Designing a minibinder against a tetratricopeptide repeat protein

The target is a tetratricopeptide repeat protein from Nocardioidaceae, or possibly one domain of it. Its binding site is made of helices and adjoining loops, with nonpolar side chains lying alongside positively charged arginines. All structures and binding effects described here are inferred by computation, not observed in experiments.

Target sequence: MTIWMKPTLTEESIAAMEPLDAFRYAEELLDSRFPREAVRVLSPLAELEPNNAAVWELLGRAHFAAAHLGPAEDAFRTLTSLEPTNAWAHTALGLALDRQSRHREGAVHHRLAAAMGASDRDGTRVALVDRPGT

Starting binder sequence: SLTPAERAANEALYREDLRKLEILDAWAEELRKSGGSEQDRDDAAAIRQTMRDIEEQIRKIEEAAQ

Here is the predicted structure of the unmutated complex.
């Protein structure tokens, strides 16, 4: 047995969670630096609740933290389709593209974030890249 | 049914969405006029997708106001 709080997850235990419990557990997993485990909880939740923007945001954050940059981009694109004027979502998508060295594409989304009223006053842009994986 | 606060929030969102569509349309048109690079065409496509998503949001707001 490891001395760490390593989660043990099965597909059956994940499927048995009520959606709110699964979401809260995934938040805890991500906060505890278990982003891959958070993805395992959130992926089926996103299929179950495909119009839940909070789920797509958290899934994108989990993929981003796990350096799953393609899946993070996909989740943030879904978030921007659900909330097209969400400045944070465009910033997050831009950052995911930047980490893939797709800087021109990322720049479009940073400019879209600005057009949505995102200023440096938003602050989430700085927090997302506090420890950049650039 | 919508509360008065919900109606006011929907109207504010509707007005903001219209302003954003105008800004994005001008930007996409500027990129279309420059017309040359593959990057400019890709950028215009991303902007137009965002505009379509905003238009869908507007339609939902209009439906909620019925």
């Amino acid at each position: 047995m490891t001395i760490w709080m390593k989660p043990t997850l099965t597909e059956e235990s994940i499927a048995a969670m009520e959606p709110l419990d699964a979401f809260r557990y995934a938040e805890e997993l991500l906060d505890s630096r278990f982003p891959r485990e958070a993805v395992r909880v959130l992926s089926p939740l996103a299929e179950l609740e495909p119009n839940n923007a909070a789920v797509w945001e958290l899934l994108g954050r989990a993929h981003f933290a796990a350096a799953h940059l393609g899946p993070a981009e996909d989740a943030f694109r879904t978030l921007t389709s659900l909330e097209p004027t969400n400045a944070w979502a465009h910033t997050a998508l831009g950052l995911a593209l930047d980490r893939q060295s797709r800087h021109r594409e990322g720049a479009v989304h940073h400019r879209l974030a600005a057009a949505m009223g995102a200023s440096d006053r938003d602050g989430t842009r700085v927090a997302l890249v506090d420890r950049p994986g650039t | 049914s919508l509360t008065p606060a919900e109606r006011a929030a929907n109207e504010a969102l509707y007005r903001e969405d219209l302003r954003k569509l105008e800004i994005l349309d001008a930007w996409a048109e500027e990129l279309r006029k420059s017309g040359g690079s593959e990057q400019d065409r890709d950028d215009a496509a991303a902007i137009r997708q965002t505009m379509r998503d905003i238009e869908e949001q507007i339609r939902k707001i209009e439906e909620a106001a019925q």

On the target, Pro84 and Thr85 sit in a loop, while a helical stretch presents Arg104, Val108, Arg111, Leu112, Ala115 and Met116. The 66-residue binder meets them with two helices. Every replacement is in the binder, and every residue numbered 80 or higher belongs to the target. Each variant is compared with the parent sequence, meaning the best design so far.

1. The first variant has alanine in place of Leu24, a first-helix residue that rests against the target's Met116. Predicted binding is reduced, and no reliable bound arrangement emerges. Alanine is probably too short to cover the nonpolar methionine as leucine does.

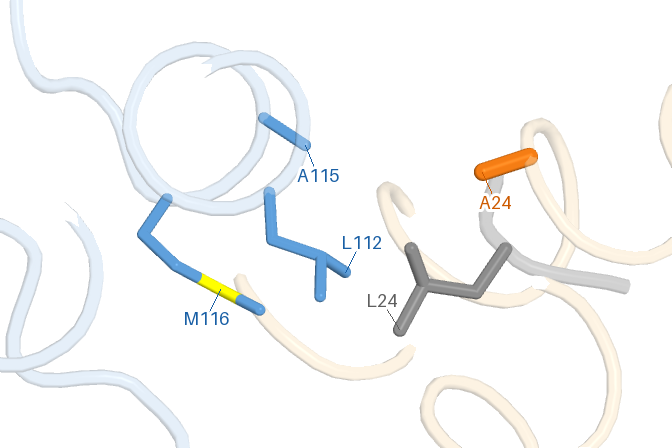
Alanine in place of Leu24, overlaid on the parent's pose near Leu112, Ala115 and Met116, with the old side chain gray, the new one orange and target residues blue. In every panel, a dashed line is a polar contact in that particular model; some don't hold up in repeat predictions, and the text doesn't count them.

2. The second helix takes methionine in place of Ile47, leucine in place of Ile54 and serine in place of Gln57. Ile47 has no steady contact, Ile54 lies against the target's Pro84 and Thr85, and Gln57 touches Pro84. The calculation strongly disfavors this variant and cannot place it with confidence. A poorer fit to the loop is plausible, though the replacements cannot be judged separately.

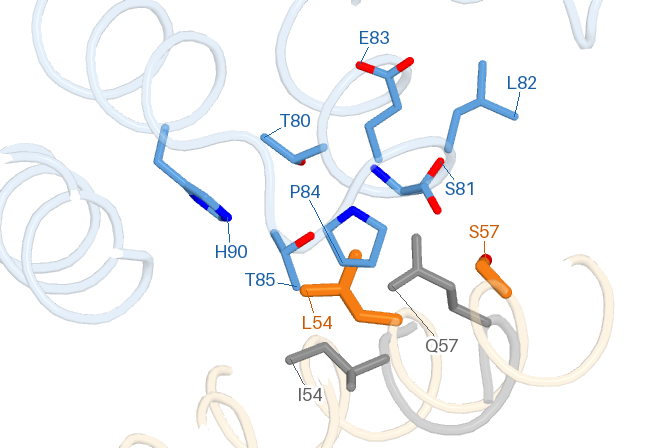
Leucine in place of Ile54 and serine in place of Gln57, overlaid on the parent's pose near the target's Pro84 and Thr85.

3. Next come valine in place of Leu24, aspartate in place of Trp27 and threonine in place of Asp53. On the first helix, Leu24 meets Met116 and Trp27 covers Arg111 and Leu112; on the second, Asp53 touches Ser81 and Pro84. Predicted binding is greatly reduced, and the pose is uncertain. Losing nonpolar bulk from the first helix may be responsible.

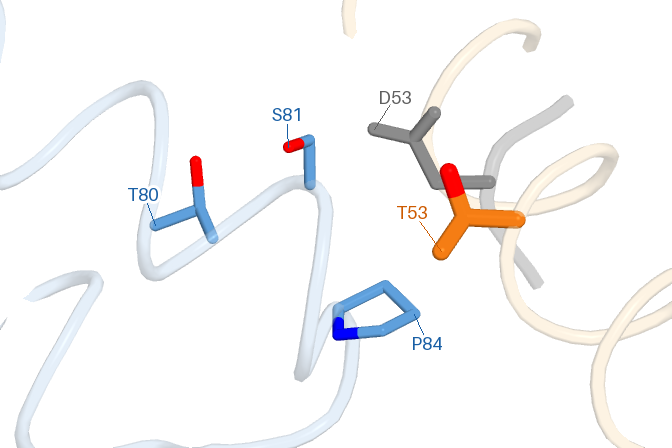
Threonine in place of Asp53, overlaid on the parent's pose beside the target's Thr80, Ser81 and Pro84.

4. This variant has only alanine in place of Ile47, which makes no lasting contact with the target. Predicted binding is greatly improved, and this becomes the parent sequence. Ala47 just grazes Leu112, but the binder shifts: Trp27 reaches Ala115, and Gln39 and Asp43 settle against Arg111, while Asp43 leaves Val108 and Asp53 leaves Ser81. The smaller side chain probably gives the helices room to seat better.

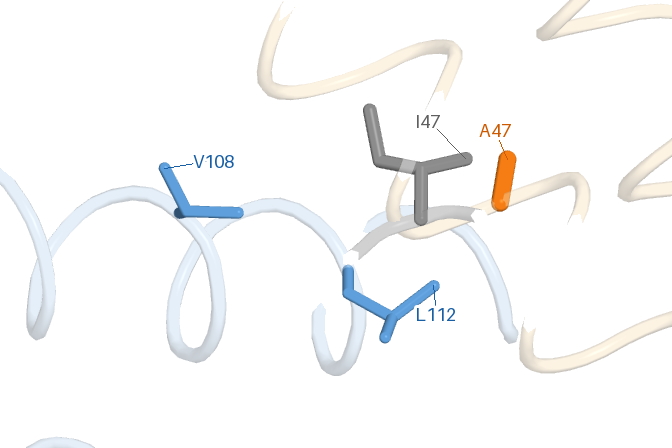
Alanine in place of Ile47, with the target's Val108 and Leu112.

5. Tyrosine in place of Trp27 comes with isoleucine in place of Ala47 and leucine in place of Ile54. Trp27 spans Arg111, Leu112 and Ala115, Ala47 grazes Leu112, and Ile54 sits on Pro84 and Thr85. The combination is strongly disfavored by the calculation, with no dependable pose. Undoing the previous gain at position 47 could be explanation enough, so this says little about the other replacements.

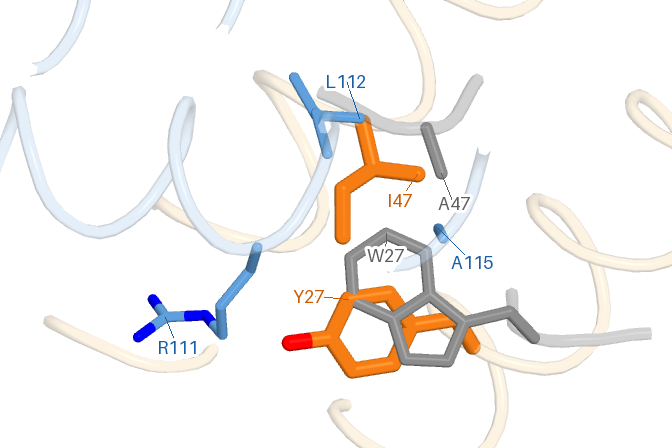
Tyrosine in place of Trp27 and isoleucine in place of Ala47, near the target's Arg111, Leu112 and Ala115.

6. Here the binder has tyrosine in place of Glu16, serine in place of Lys20 and methionine in place of Glu38. On the first helix, Glu16 and Lys20 both touch Thr85 and hydrogen-bond to Ser119, with Lys20 also against Met116. On the second, Glu38 forms a salt bridge with Arg104. Predicted binding is sharply reduced. Tyr16 meets Thr85 and Arg121 and hydrogen-bonds to the Met116 backbone, but Ser20 hardly reaches Thr85, and Met38 touches Arg104 without pairing its charge. The new contacts apparently cannot make up for lysine's reach, the salt bridge, or both.

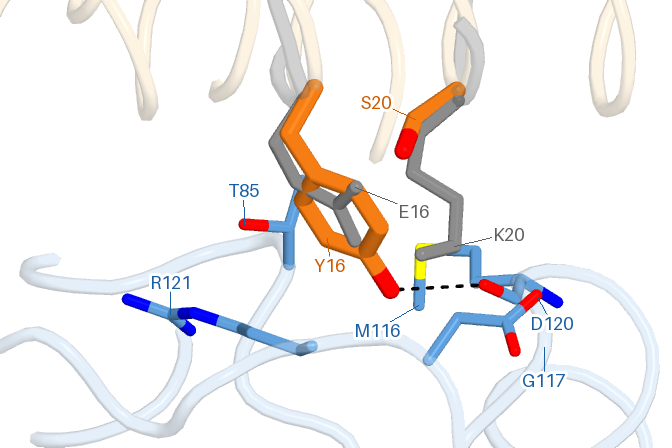
Tyrosine in place of Glu16 and serine in place of Lys20 near the target's Thr85, Met116 and Arg121, with the parent overlaid on the new pose.

7. Alanine goes in place of Gln57, which lies against the target's Pro84 and hydrogen-bonds to the backbone of Leu82. The calculation strongly disfavors it. Ala57 still touches Pro84 but cannot make the hydrogen bond, which suggests that glutamine's amide is an important anchor.

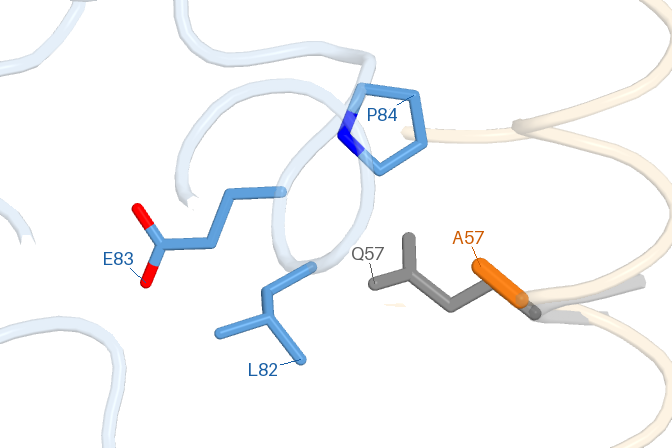
Alanine in place of Gln57, beside the target's Leu82, Glu83 and Pro84.

8. The second helix receives leucine in place of Asp43, serine in place of Asp53 and leucine in place of Ile54. Asp43 forms a salt bridge with Arg111, Asp53 touches Pro84, and Ile54 covers Pro84 and Thr85. Predicted binding is greatly reduced, leaving no trustworthy pose. Leucine cannot pair with arginine's charge, and the fit to the loop may suffer too.

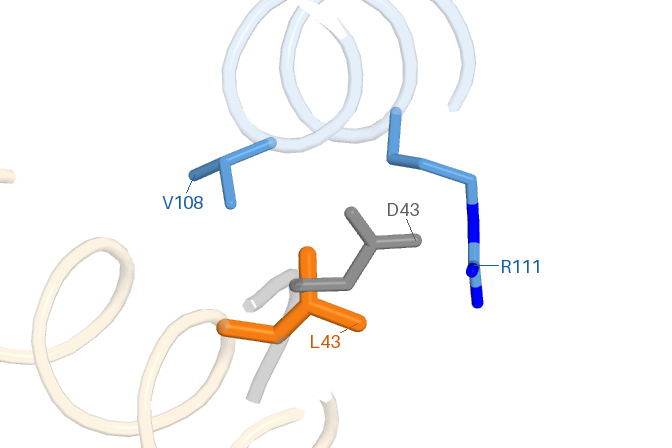
Leucine in place of Asp43, with the target's Val108 and Arg111.

9. This variant carries tyrosine in place of Asp17, tyrosine in place of Trp27 and glutamate in place of Asp42. Asp17, on the first helix, only brushes Thr85, and Asp42, on the second, only brushes Arg104 and Val108. Trp27 covers Arg111, Leu112 and Ala115. The calculation favors the set, which becomes the parent sequence. Tyr17 rests on Thr85, Tyr27 keeps only Ala115, and salt bridges join Glu42 to Arg104 and Lys20 to Asp120. Longer side chains at 17 and 42 may close gaps, though no replacement earns the credit alone.

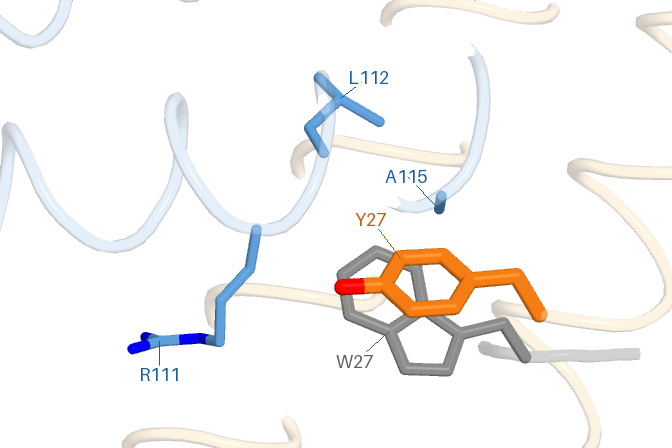
Tyrosine in place of Trp27, near the target's Arg111, Leu112 and Ala115.

10. Tyrosine stands in place of Glu42, a salt-bridge partner of the target's Arg104. Predicted binding is reduced. Tyr42 makes only glancing contact with Val108, so an acid that reaches the arginine seems more useful here than an aromatic ring.

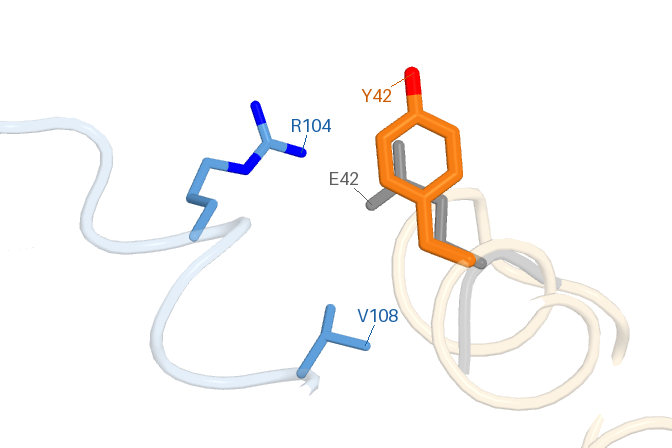
Tyrosine in place of Glu42, with the target's Arg104 and Val108.

11. The first helix takes arginine in place of Ala12, phenylalanine in place of Tyr17 and glycine in place of Lys20. Ala12 has no steady contact, Tyr17 touches Thr85, and Lys20 lies along Thr85 and Met116 while pairing with Asp120. The variant is strongly disfavored by the calculation. The binder moves, and none of the new residues holds on to the target. Glycine is the likeliest cause, since it removes lysine's contacts and tends to destabilize helices.

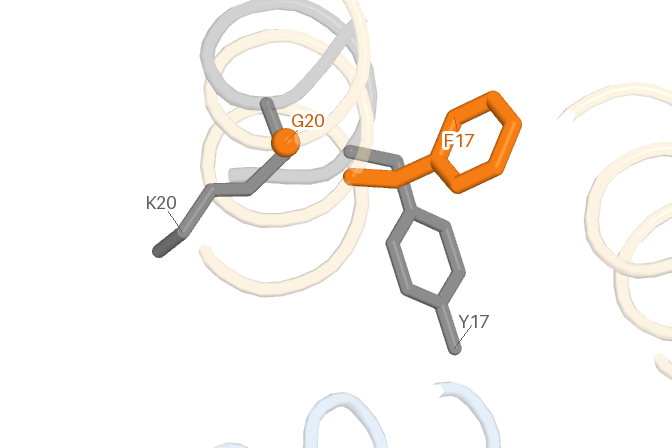
Glycine in place of Lys20 and phenylalanine in place of Tyr17, with the parent overlaid on the new pose and no target residue near enough to draw.

12. Asparagine in place of Tyr17 joins tryptophan in place of Tyr27 and methionine in place of Ile54. In the parent sequence, Tyr17 touches Thr85, Tyr27 touches Ala115, and Ile54 covers Pro84 and Thr85. Predicted binding is greatly reduced. In a shifted pose, Trp27 finds Val108 and Leu112, but Asn17 and Met54 lack steady contacts and Asp53 leaves Pro84. Losing hold of the loop is the probable cost.

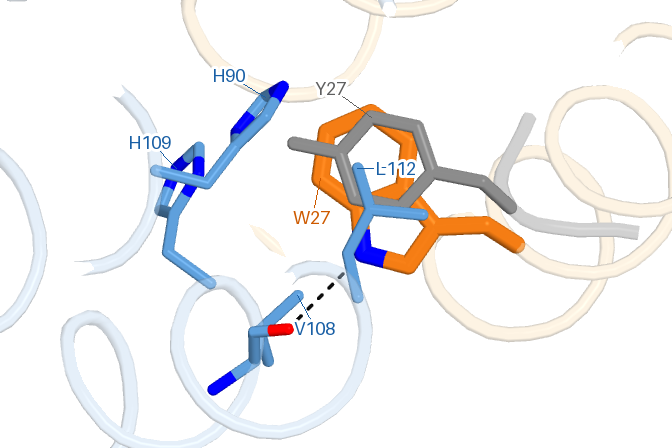
Tryptophan in place of Tyr27 near the target's His90, Val108, His109 and Leu112, with the parent overlaid on the new pose.

13. Now the binder has lysine in place of Tyr14, leucine in place of Ala28 and glutamate in place of Gln39. Tyr14 and Ala28, on the first helix, have no steady target contact; Gln39, on the second, leans on Arg111. Predicted binding is improved, making this the parent sequence. Glu39 adds a salt bridge to Arg111, while Lys14 and Leu28 stay out of contact. Elsewhere, Thr50 gains Met116, Glu16 no longer sits near the like-charged Asp120, and Lys20 loses its Asp120 pairing and its packing against Met116. Better charge matching might contribute, but the cause is not isolated.

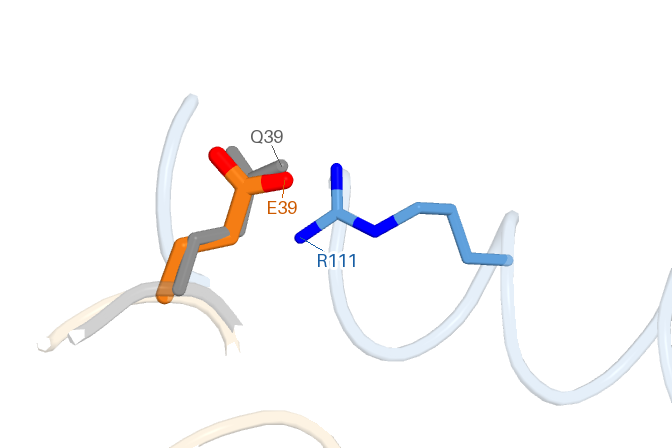
Glutamate in place of Gln39, beside the target's Arg111.

14. This variant has aspartate in place of Tyr17, alanine in place of Leu28 and glutamine in place of Glu39. Tyr17 rests on Thr85, Leu28 has no steady partner, and Glu39 pairs with Arg111. The calculation disfavors the combination. Asp17 scarcely reaches Thr85, Gln39 touches Arg111 without a salt bridge, and Thr50 loses Met116. Any of these losses could contribute.

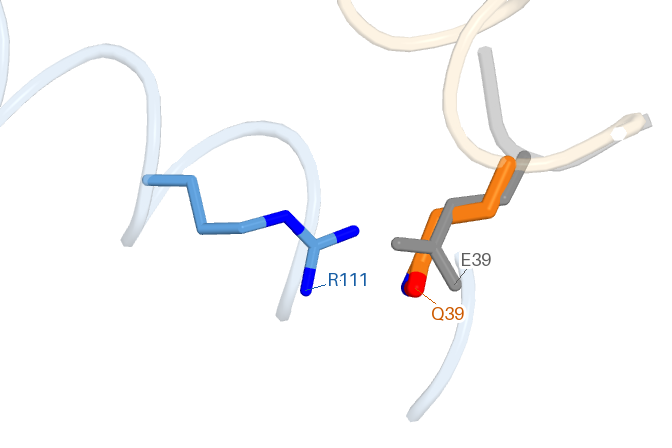
Glutamine in place of Glu39, with the target's Arg111.

15. Glutamine in place of Glu39, which pairs with the target's Arg111, now appears alone. Predicted binding is essentially unchanged, and the parent sequence keeps glutamate. Gln39 still lies against Arg111 and hydrogen-bonds to it, so the charge seems dispensable. That points to position 17 or 28 for the previous loss, and suggests this salt bridge does not by itself explain variant 13.

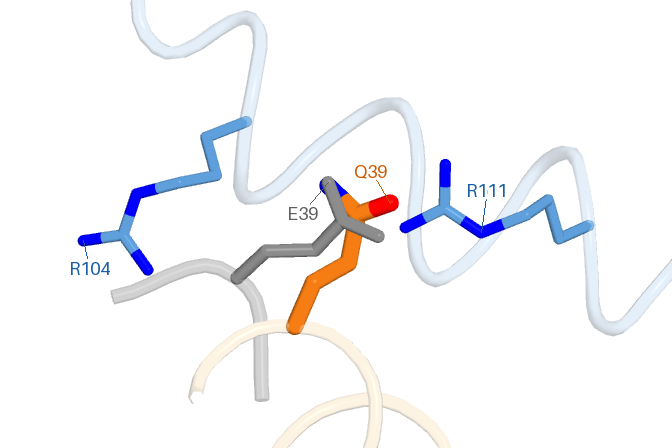
Glutamine in place of Glu39, near the target's Arg104 and Arg111.

16. The second helix takes glutamine in place of Asp43, histidine in place of Ala47 and valine in place of Ile54. Asp43 pairs with Arg111, Ala47 grazes Leu112, and Ile54 covers Pro84 and Thr85. Predicted binding is sharply reduced. Gln43 hydrogen-bonds to Arg111 and the Val108 backbone, and His47 presses against Leu112, but Val54 misses Thr85. The lost salt bridge, the bulk at 47 or the shorter reach at 54 may outweigh the added contacts.

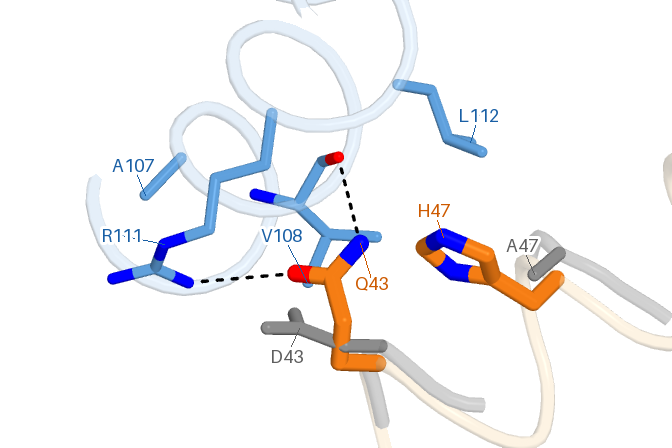
Glutamine in place of Asp43 and histidine in place of Ala47, with the target's Val108, Arg111 and Leu112.

17. Phenylalanine in place of Tyr17 accompanies glutamate in place of Ala46 and threonine in place of Asp53. Tyr17 touches Thr85, Ala46 on the second helix skims Val108 and Leu112, and Asp53 meets Ser81 and Pro84. Predicted binding is about the same, so the parent sequence stays. Phe17 and Thr53 preserve the old contacts, Glu46 reaches Val108 and His109, and Thr50 loses Met116. Unless opposing effects cancel, neither the hydroxyl at 17 nor the charge at 53 seems essential.

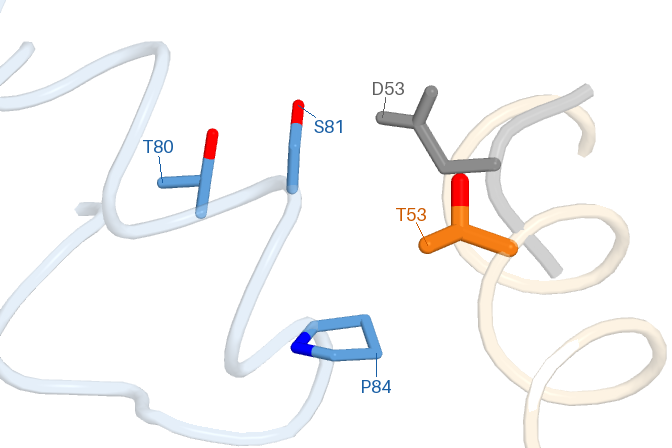
Threonine in place of Asp53, beside the target's Thr80, Ser81 and Pro84.

18. The first helix receives leucine in place of Ala12, phenylalanine in place of Tyr17 and leucine in place of Tyr27. Ala12 has no steady contact, while Tyr17 and Tyr27 rest on Thr85 and Ala115 respectively. The calculation strongly disfavors this variant. Leu12 stays out of contact and Phe17 keeps Thr85, but Leu27 only brushes Arg111, which now pairs with the binder's Glu30 and no longer with Glu39. Since variant 17 tolerates phenylalanine, losing the ring at 27 is the likeliest cause.

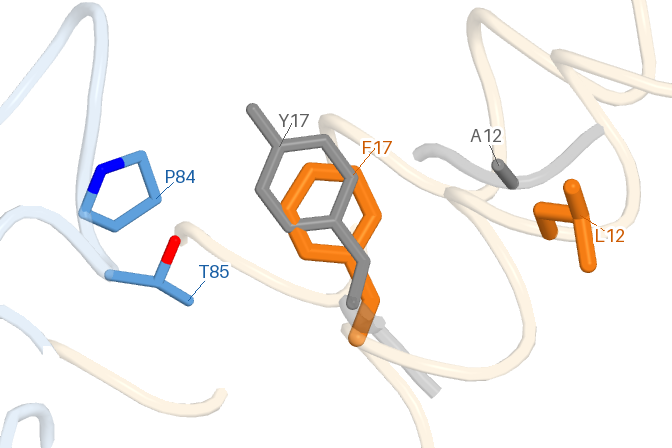
Phenylalanine in place of Tyr17 and leucine in place of Ala12, with the target's Pro84 and Thr85.

19. Valine goes in place of Ile23, a first-helix residue in light contact with the target's Ala115 and Met116. Predicted binding is effectively unchanged, and isoleucine is retained. Val23 still grazes Ala115, consistent with a peripheral position that tolerates a little trimming.

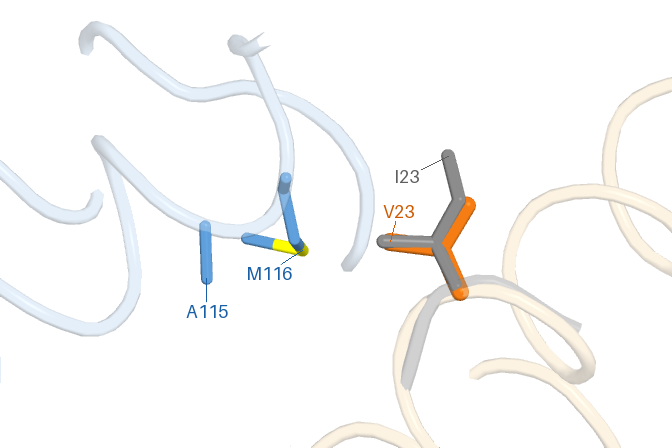
Valine in place of Ile23, near the target's Ala115 and Met116.

The best design overall is variant 13, whose predicted binding is greatly improved over the start and whose interface is modelled with confidence. It carries Ala47 from variant 4, Tyr17, Tyr27 and Glu42 from variant 9, and its own Lys14, Leu28 and Glu39.

Final binder sequence: SLTPAERAANEALKREYLRKLEILDAYLEELRKSGGSEEDREDAAAARQTMRDIEEQIRKIEEAAQ

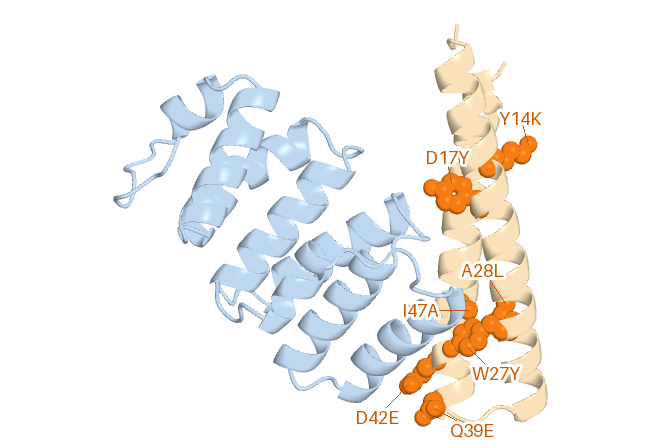
The whole final complex, with the target pale blue, the binder pale orange and the side chains that differ from the start as orange spheres.

Around the target's Pro84 and Thr85, the predictions favor close packing with a polar anchor. That means glutamine at binder position 57 to hydrogen-bond to the Leu82 backbone, isoleucine at 54, an aromatic ring at 17, and lysine at 20 to reach from Thr85 to the Met116 backbone. Thr50 and either aspartate or threonine at 53 complete the patch. Only Gln57 is tested alone here, though every variant that replaces Ile54 or Lys20 is strongly disfavored.

Along the target's helical stretch, the predictions favor leucine at binder position 24 against Met116 and, less certainly, an aromatic ring at 27 against Ala115. The arginines suit acidic or polar partners: glutamate at 42 for Arg104, and for Arg111 probably aspartate at 43, with glutamate or glutamine at 39. Position 47, near Leu112, does best as a small alanine. The calculations argue against adding bulk there, cutting Leu24 or Gln57 back to alanine, or trading the Glu42 salt bridge for a ring.